The binder covers a mixed surface on the putative toxin of a Flavobacterium sp. toxin-antitoxin system, a PIN family protein. Helices, a strand and a long loop form the site, where nonpolar side chains lie among several glutamates.

Target sequence: MQNLIMQRSSYVLDTNIWISAIISNSFYDLAKIILDHNLKIFICPEMILELEDVLKRSKFKKYLKNTIPFYISEIQKICILEFSETKYNEAPDKDDNYLYDICIETKSILVTGDKLLLTYISNPLVITISRNDFFKLISRL

The starting design, a 65-residue minibinder: MSKKVKKAIKEFFKLEKYASKKIKKLFKKFLKVSDTDELLYVKILFLVRLLEKRGRRAAARRRRR

In silico complex, binder last:
């Protein structure tokens, strides 16, 4: 059984994973999974900027059960704060380089729903798994 | 600007020696964005906590071989 290896691994959750949990009223379910399994989830300042930018859009306002500062504060409490000084320029889209940089620096698995990132095979420096695969692996812990 | 935002900014400057050029640029970006005081607070607090972490790492290295 490989569940101990996955529990010792660290992860970076693509900001869309957080946003989806917030707008679908499952933020506390995600937080509980992270805390109950003592998962190591890294977050960096660029992710905070993207969370803020996306959650401010008017189409999401009716789905927010709490304020934006509340969610950003709670995410910071749940996650391990880190920042990559090195630019590796390894992502398939340079707008995603900050995700790759923090994953390379922390040796973390990237969890994302982005098909481009999931199918990007030419750069094996960042192991990338889908949202569904992440939750399947956690359910075995 | 609220008291807690002003305090967080003061804490950032106290810890500035642990801030790289990139972190200083992010700090300026956080200040430039038009935000509520509460949103600005949680963003600046993030950077303060990063710098505190760097300060703890620096102190630990001084105590180790």
């Amino acid at each position: 059984m490989q569940n101990l290896i996955m529990q010792r691994s660290s992860y970076v959750l693509d900001t869309n994973i957080w946003i989806s949990a917030i707008i679908s009223n499952s933020f506390y379910d995600l937080a509980k999974i992270i805390l109950d399994h003592n998962l190591k989830i890294f977050i960096c300042p660029e992710m905070i900027l993207e969370l803020e930018d996306v959650l401010k859009r008017s189409k999401f306002k009716k789905y927010l059960k709490n304020t934006i500062p509340f969610y950003i504060s709670e995410i910071q409490k749940i996650c391990i704060l880190e920042f990559s000084e090195t630019k590796y320029n390894e992502a398939p889209d340079k707008d995603d380089n900050y995700l790759y940089d923090i994953c390379i620096e922390t040796k973390s698995i990237l969890v994302t729903g982005d098909k481009l990132l999931l199918t990007y095979i030419s750069n094996p420096l960042v192991i990338t798994i889908s949202r569904n695969d992440f939750f399947k692996l956690i359910s075995r812990l | 600007m609220s008291k807690k935002v002003k305090k967080a900014i003061k804490e950032f400057f106290k810890l500035e020696k642990y801030a790289s050029k990139k972190i200083k640029k992010l700090f300026k970006k956080f200040l430039k964005v038009s935000d509520t005081d509460e949103l600005l607070y949680v963003k600046i607090l993030f950077l303060v906590r990063l710098l505190e972490k760097r300060g703890r790492r620096a102190a630990a290295r001084r105590r180790r071989r």

All structures and changes in binding here are computed, not measured. Each step mutates the current lead, the best design so far, and is judged against it.

## Step 1: V42T/R49D

In the binder's third helix, Val42 rests on target Pro69 and Ile72, with a backbone hydrogen bond to Gln76. Binder Arg49 lies against target Leu81. After V42T/R49D, does predicted binding go down?

Yes, sharply, and no reliable bound arrangement emerges. A hydroxyl at a nonpolar contact or an added negative charge near an acidic surface could be responsible.

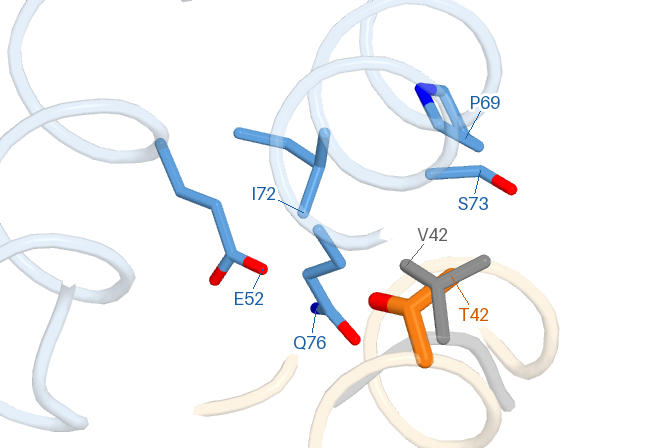
V42T near target Pro69, Ile72 and Gln76, with the old side chain gray, the new one orange and target residues blue. Dashes in these pictures mark polar contacts in a single prediction; only those that persist from model to model count as bonds in the text.

## Step 2: F30Y/L50R

Binder Phe30, in helix 2, touches target Leu49. Binder Leu50, in helix 3, nestles among target Pro45, Leu81, Glu82 and Phe83. What affinity change is expected for F30Y/L50R?

A large decrease. The binder cannot be placed with confidence. Forcing a charge into leucine's largely nonpolar niche seems the likelier cause, though the mutations are not separated.

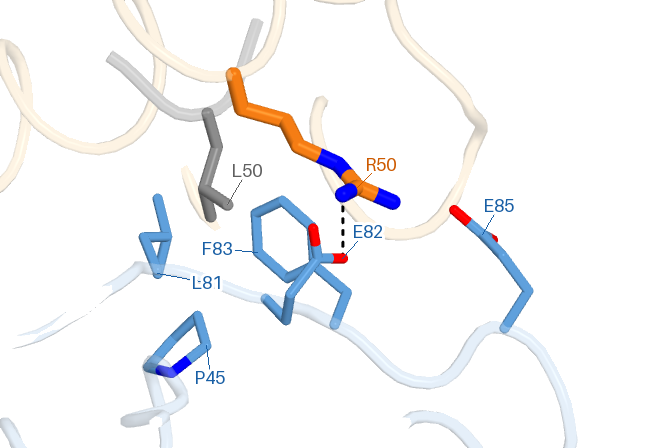
L50R among target Pro45, Leu81, Glu82 and Phe83.

## Step 3: I23L

Ile23, in the binder's second helix, leans on target Phe83. Does I23L help or hurt predicted binding?

It helps, and the variant becomes the current lead. Leucine keeps the Phe83 contact, while binder Phe30 now also reaches target Pro45. Moving the side chain's branch away from the backbone may let the helix settle more comfortably.

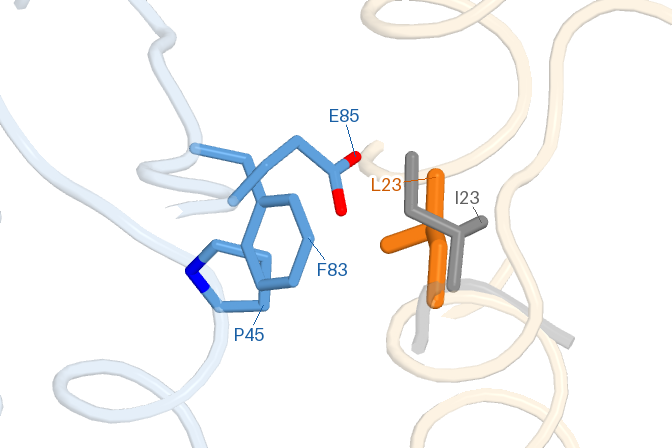
I23L with target Pro45, Phe83 and Glu85.

## Step 4: V42T/R54H

Binder Val42 sits on target Pro69 and Ile72. Farther along helix 3, Arg54 forms a salt bridge with target Glu85. Is V42T/R54H predicted to hurt binding?

Yes, it hurts. Thr42 retains target Ile72 and the backbone bond to Gln76 but trades Pro69 for Ser73. His54 only grazes target Phe83 and Glu85. Poorer nonpolar packing may be the cost, although histidine's share is unknown.

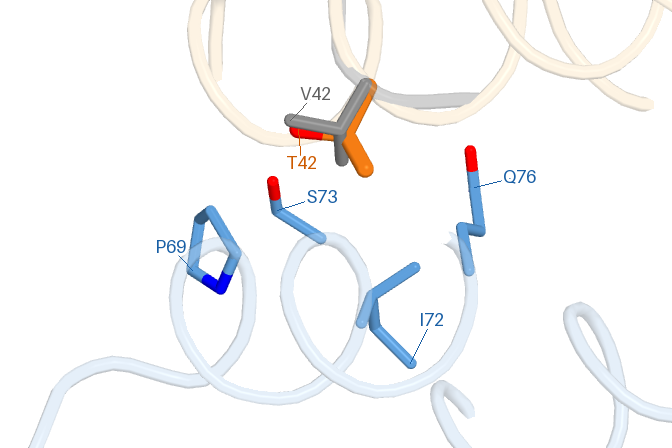
V42T beside target Pro69, Ile72, Ser73 and Gln76.

## Step 5: D35E/F46K

Asp35, in a binder loop, pairs with target Lys56. Binder Phe46, in helix 3, fills a pocket lined by target Ile43, Cys44, Pro45, Ile48, Gln76 and Leu81. Does modelled binding fall after D35E/F46K?

Yes, steeply, leaving the complex uncertain. Glutamate preserves the loop's charge, so suspicion falls on lysine, whose charged tip is costly to bury.

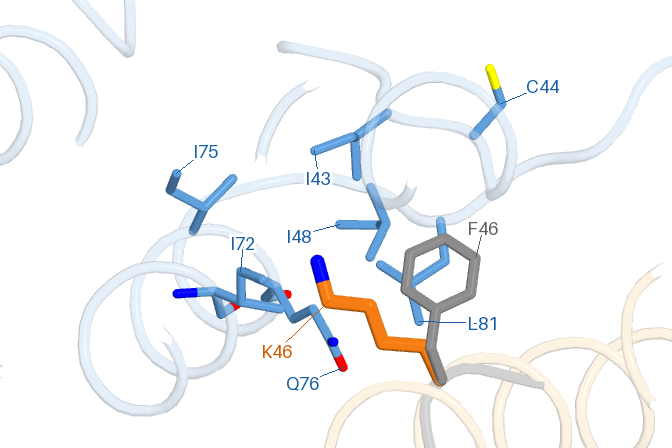
F46K laid onto the earlier design's pose, near target Ile43, Ile48, Gln76 and Leu81.

## Step 6: D35L/E38F

Binder Asp35 makes its salt bridge to target Lys56, and Glu38, in helix 3, touches target Pro69. How is affinity expected to change with D35L/E38F?

It drops greatly, with no trustworthy placement of the binder. Leucine cannot pair with lysine, and phenylalanine may be too bulky beside the proline. Either could matter.

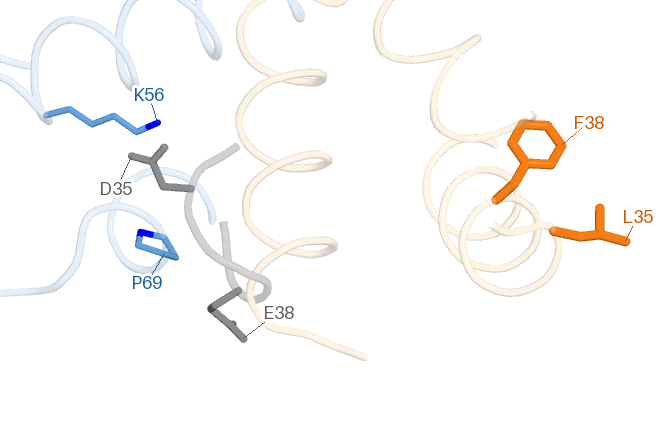
D35L/E38F laid onto the earlier design's pose, with target Lys56 and Pro69.

## Step 7: K43L/F46L

In helix 3, binder Lys43 forms a salt bridge with target Glu52, and Phe46 occupies the pocket. In the prediction, does K43L/F46L help or hurt?

It hurts badly. Leu43 loses the bridge and merely brushes target Ile48 and Ile72. Leu46 stays in the pocket but no longer reaches target Ile43 or Cys44. Binder Asp35, Val42 and Arg49 lose interactions too, suggesting that the pair loosens the whole helix.

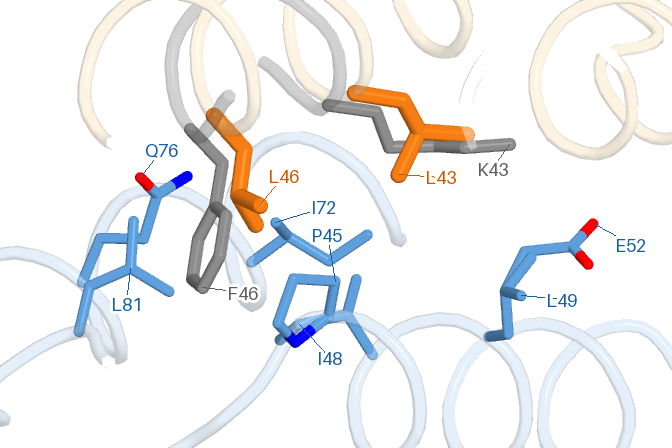
K43L/F46L near target Pro45, Ile48, Glu52 and Leu81.

## Step 8: K22R/F30Y

In helix 2, binder Lys22 lies on target Phe83 and hydrogen-bonds to the backbone of Ser84. Binder Phe30 contacts target Pro45 and Leu49. Does K22R/F30Y hurt computed binding?

No, it helps, giving a new current lead. Arg22 keeps lysine's contacts and adds a salt bridge to target Glu46 and a bond to the Glu85 backbone, despite lying against positive Lys87. Tyr30 adds packing on target Ile48 and a hydrogen bond to the Pro45 backbone. Both plausibly contribute by extending existing contacts, and tyrosine's acceptance here points to Arg50 as the problem in step 2.

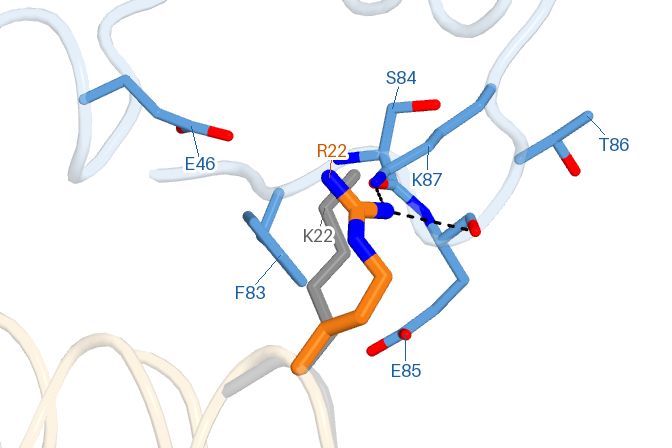
K22R with target Glu46, Phe83, Ser84, Glu85 and Lys87.

## Step 9: V33T/S34A

Binder Val33, ending helix 2, has a backbone hydrogen bond to target Lys56. Ser34, in the following loop, scarcely meets target Glu52. After V33T/S34A, does predicted binding go down?

No, it goes up, and this becomes the current lead. Thr33 keeps the backbone bond and gains a hydrogen bond to target Glu52, while Ala34 stays marginal. Binder Val42 also picks up target Ser73. A hydroxyl finding a carboxylate partner is the likeliest explanation, though alanine may contribute.

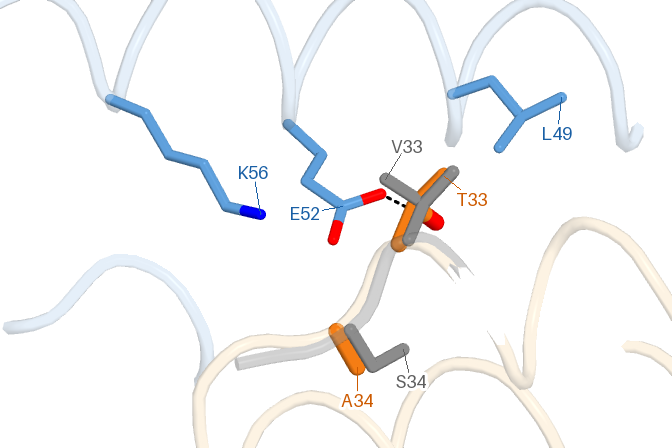
V33T/S34A beside target Leu49, Glu52 and Lys56.

## Step 10: E16R/L45M

Binder Glu16, in helix 1, has no lasting target contact, and Leu45, in helix 3, only skims target Gln76. What is the expected affinity change for E16R/L45M?

None to speak of, so the current lead stands. The new side chains remain just as peripheral. Binder Val42 slips off target Pro69 and Leu50 off Pro45, with no evident cost.

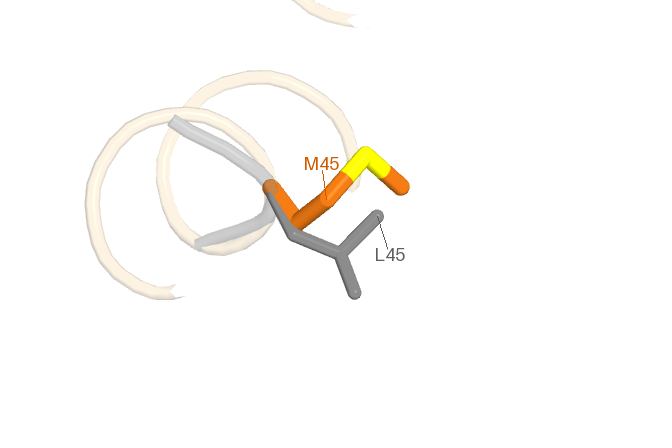
L45M, with no target residue close enough to draw.

## Step 11: K14S/I44V

Neither binder Lys14, in helix 1, nor Ile44, in helix 3, steadily touches the target. Does K14S/I44V help or hurt modelled binding?

Neither, and it is not kept. The smaller replacements also stay clear of the target, probably leaving the interface undisturbed.

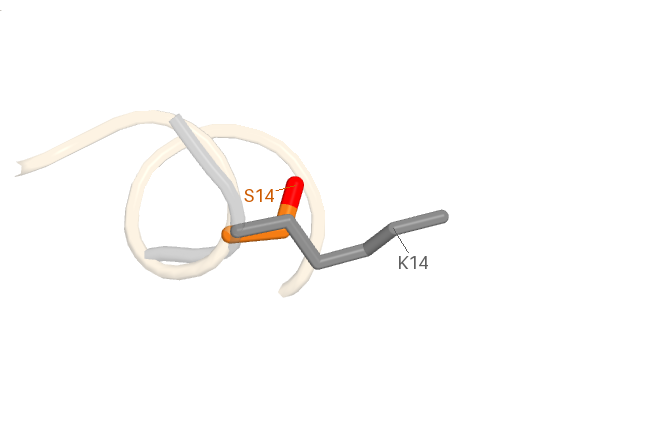
K14S, with no target residue near enough to show.

## Step 12: L50N

Binder Leu50 is seated against target Pro45, Leu81, Glu82 and Phe83. Is L50N expected to hurt binding?

Yes, severely. Asparagine loses Pro45 and makes only faint contact with the rest. Binder Arg22 and Arg49 lose hydrogen bonds, and a new bridge from Arg22 to target Asp101 does not compensate. This lone mutation suggests that the niche needs nonpolar bulk.

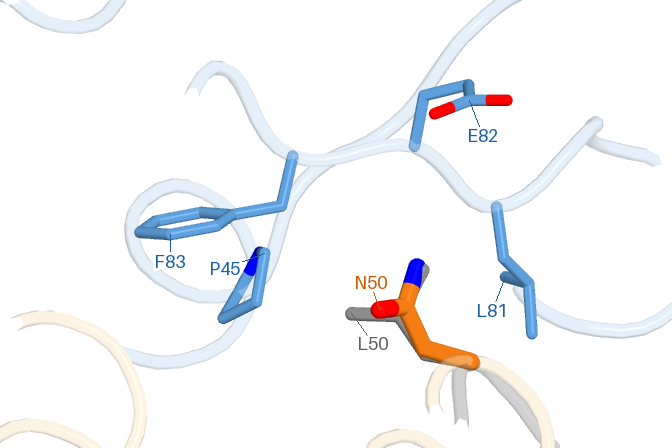
L50N among target Pro45, Leu81, Glu82 and Phe83.

## Step 13: R54Q

Binder Arg54 lies along target Glu85 and pairs with its charge. Does predicted binding fall after R54Q?

No, it stays level, and the current lead is retained. Gln54 gives up the bridge and hardly reaches target Glu82. Water may compete well for this charge pair, making it worth little. That shifts suspicion in step 4 toward Thr42.

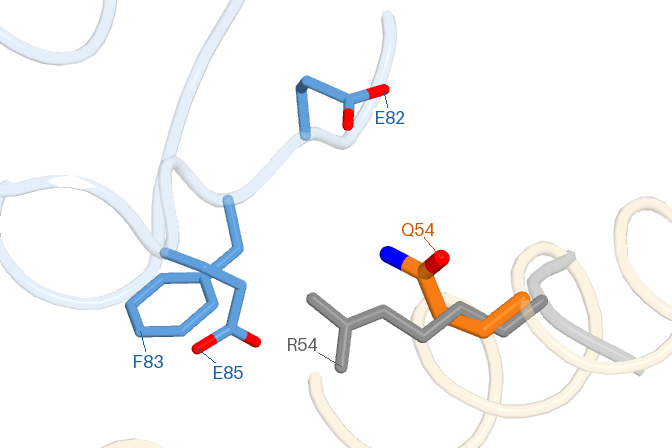
R54Q near target Glu82, Phe83 and Glu85.

## Step 14: K10A/K24I

Binder Lys10 and Lys24, in helices 1 and 2, make no persistent target contact. What affinity change is expected for K10A/K24I?

Essentially none, and the pair is set aside. Neither replacement engages the target, which presumably explains why removing these charges matters so little.

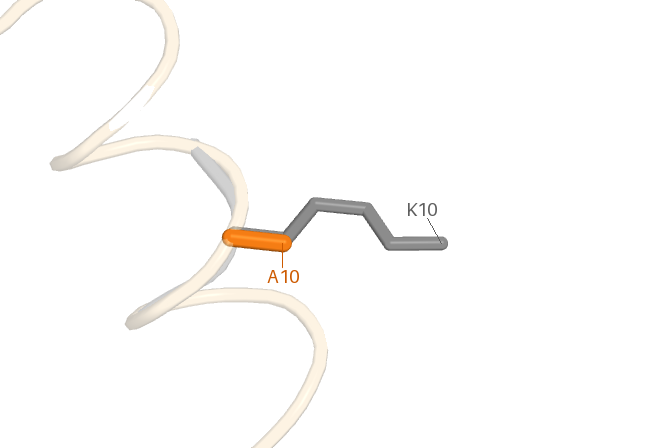
K10A, with no target residue within drawing range.

## Step 15: K53Y/R54I

In helix 3, binder Lys53 bonds to the backbone of target Leu81 and pairs with Glu82, while Arg54 pairs with target Glu85. Does K53Y/R54I help or hurt predicted binding?

Neither, so nothing is carried forward. Tyr53 only brushes target Leu81 and Glu82, Ile54 has no steady partner, and binder Arg49 leaves Leu81. These polar links appear dispensable, though the contacts alone do not explain why.

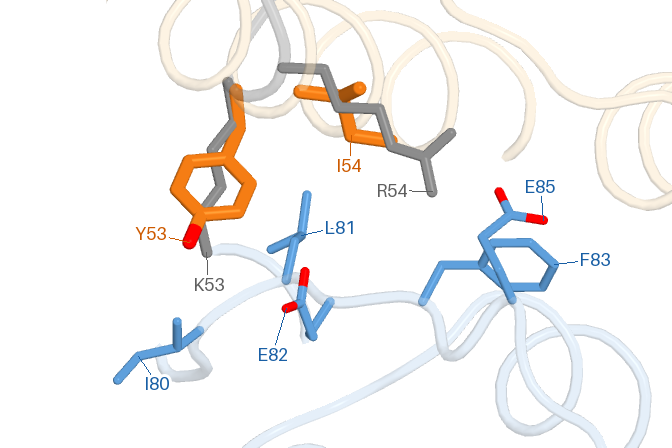
K53Y/R54I beside target Leu81, Glu82, Phe83 and Glu85.

## Step 16: A34M/F46A

Ala34, in the binder's loop, lightly touches target Glu52 and Lys56, while binder Phe46 fills the pocket. Does A34M/F46A hurt computed binding?

Yes, greatly. Met34 remains marginal, and Ala46 just grazes target Gln76 and Leu81. Binder Thr33 loses its hydrogen bonds, and Tyr30 leaves target Ile48. The emptied pocket is the probable cause, though methionine could disturb the loop.

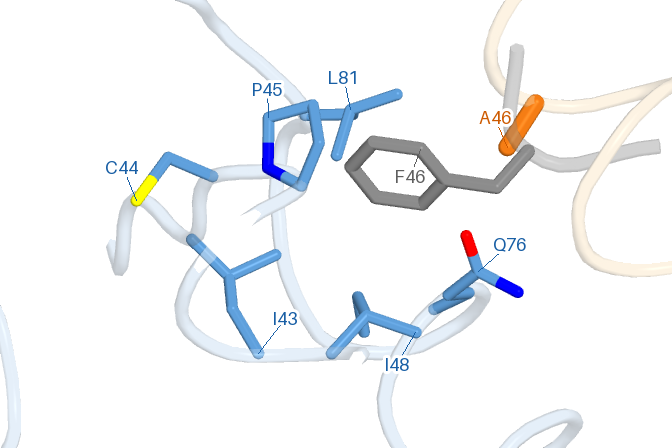
F46A with target Ile43, Pro45, Ile48, Gln76 and Leu81.

## Step 17: F46R

The ring of binder Phe46 spans the pocket from target Ile43 and Cys44 to Gln76 and Leu81. After F46R, does predicted binding go down?

Yes, by a wide margin, and no dependable complex is obtained. Arginine is large, but its charge probably suits this nonpolar hollow poorly. Together with the lysine, leucine and alanine variants, this suggests a need for both bulk and nonpolar character.

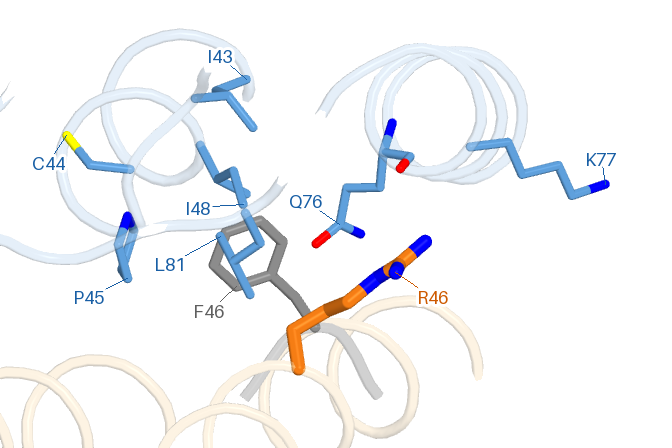
F46R near target Ile43, Ile48, Gln76 and Leu81.

## What the target wants

The best design overall comes from step 9 and carries K22R/I23L/F30Y/V33T/S34A. It is predicted to bind far better than the start, with a confidently modelled interface.

Final sequence: MSKKVKKAIKEFFKLEKYASKRLKKLFKKYLKTADTDELLYVKILFLVRLLEKRGRRAAARRRRR

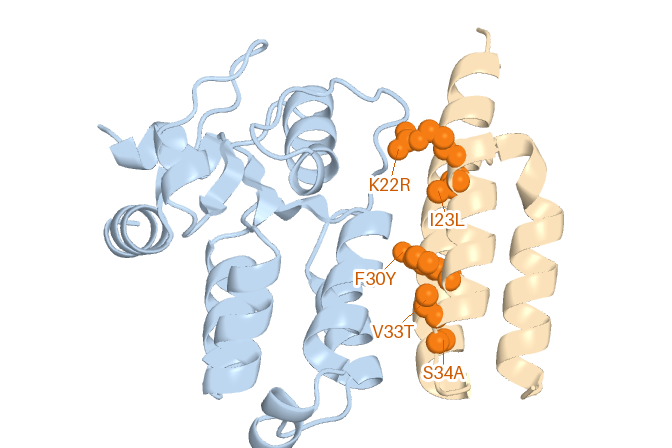
The final complex, with the target pale blue, the binder pale orange and side chains that differ from the start as orange spheres.

The predictions favor a nonpolar core on the binder's third helix: phenylalanine at 46 in the pocket between target Ile43 and Leu81, and leucine at 50 against target Pro45 and Phe83. Valine at 42 also seems preferable, though it is never changed alone.

Along helix 2, they favor leucine at 23 on target Phe83 and side chains with polar partners in reach: arginine at 22 for target Glu46, tyrosine at 30 for the Pro45 backbone, and threonine at 33 for Glu52. Those polar gains come from paired mutations, so individual credit is uncertain. Binder Asp35 and Lys43, which pair with target Lys56 and Glu52, are prudent to keep on similarly indirect evidence.

Binder positions 53 and 54 tolerate losing their salt bridges, and the mutations away from the interface bring no predicted gain. Above all, the predictions argue against charged, polar or smaller side chains at binder positions 46 and 50.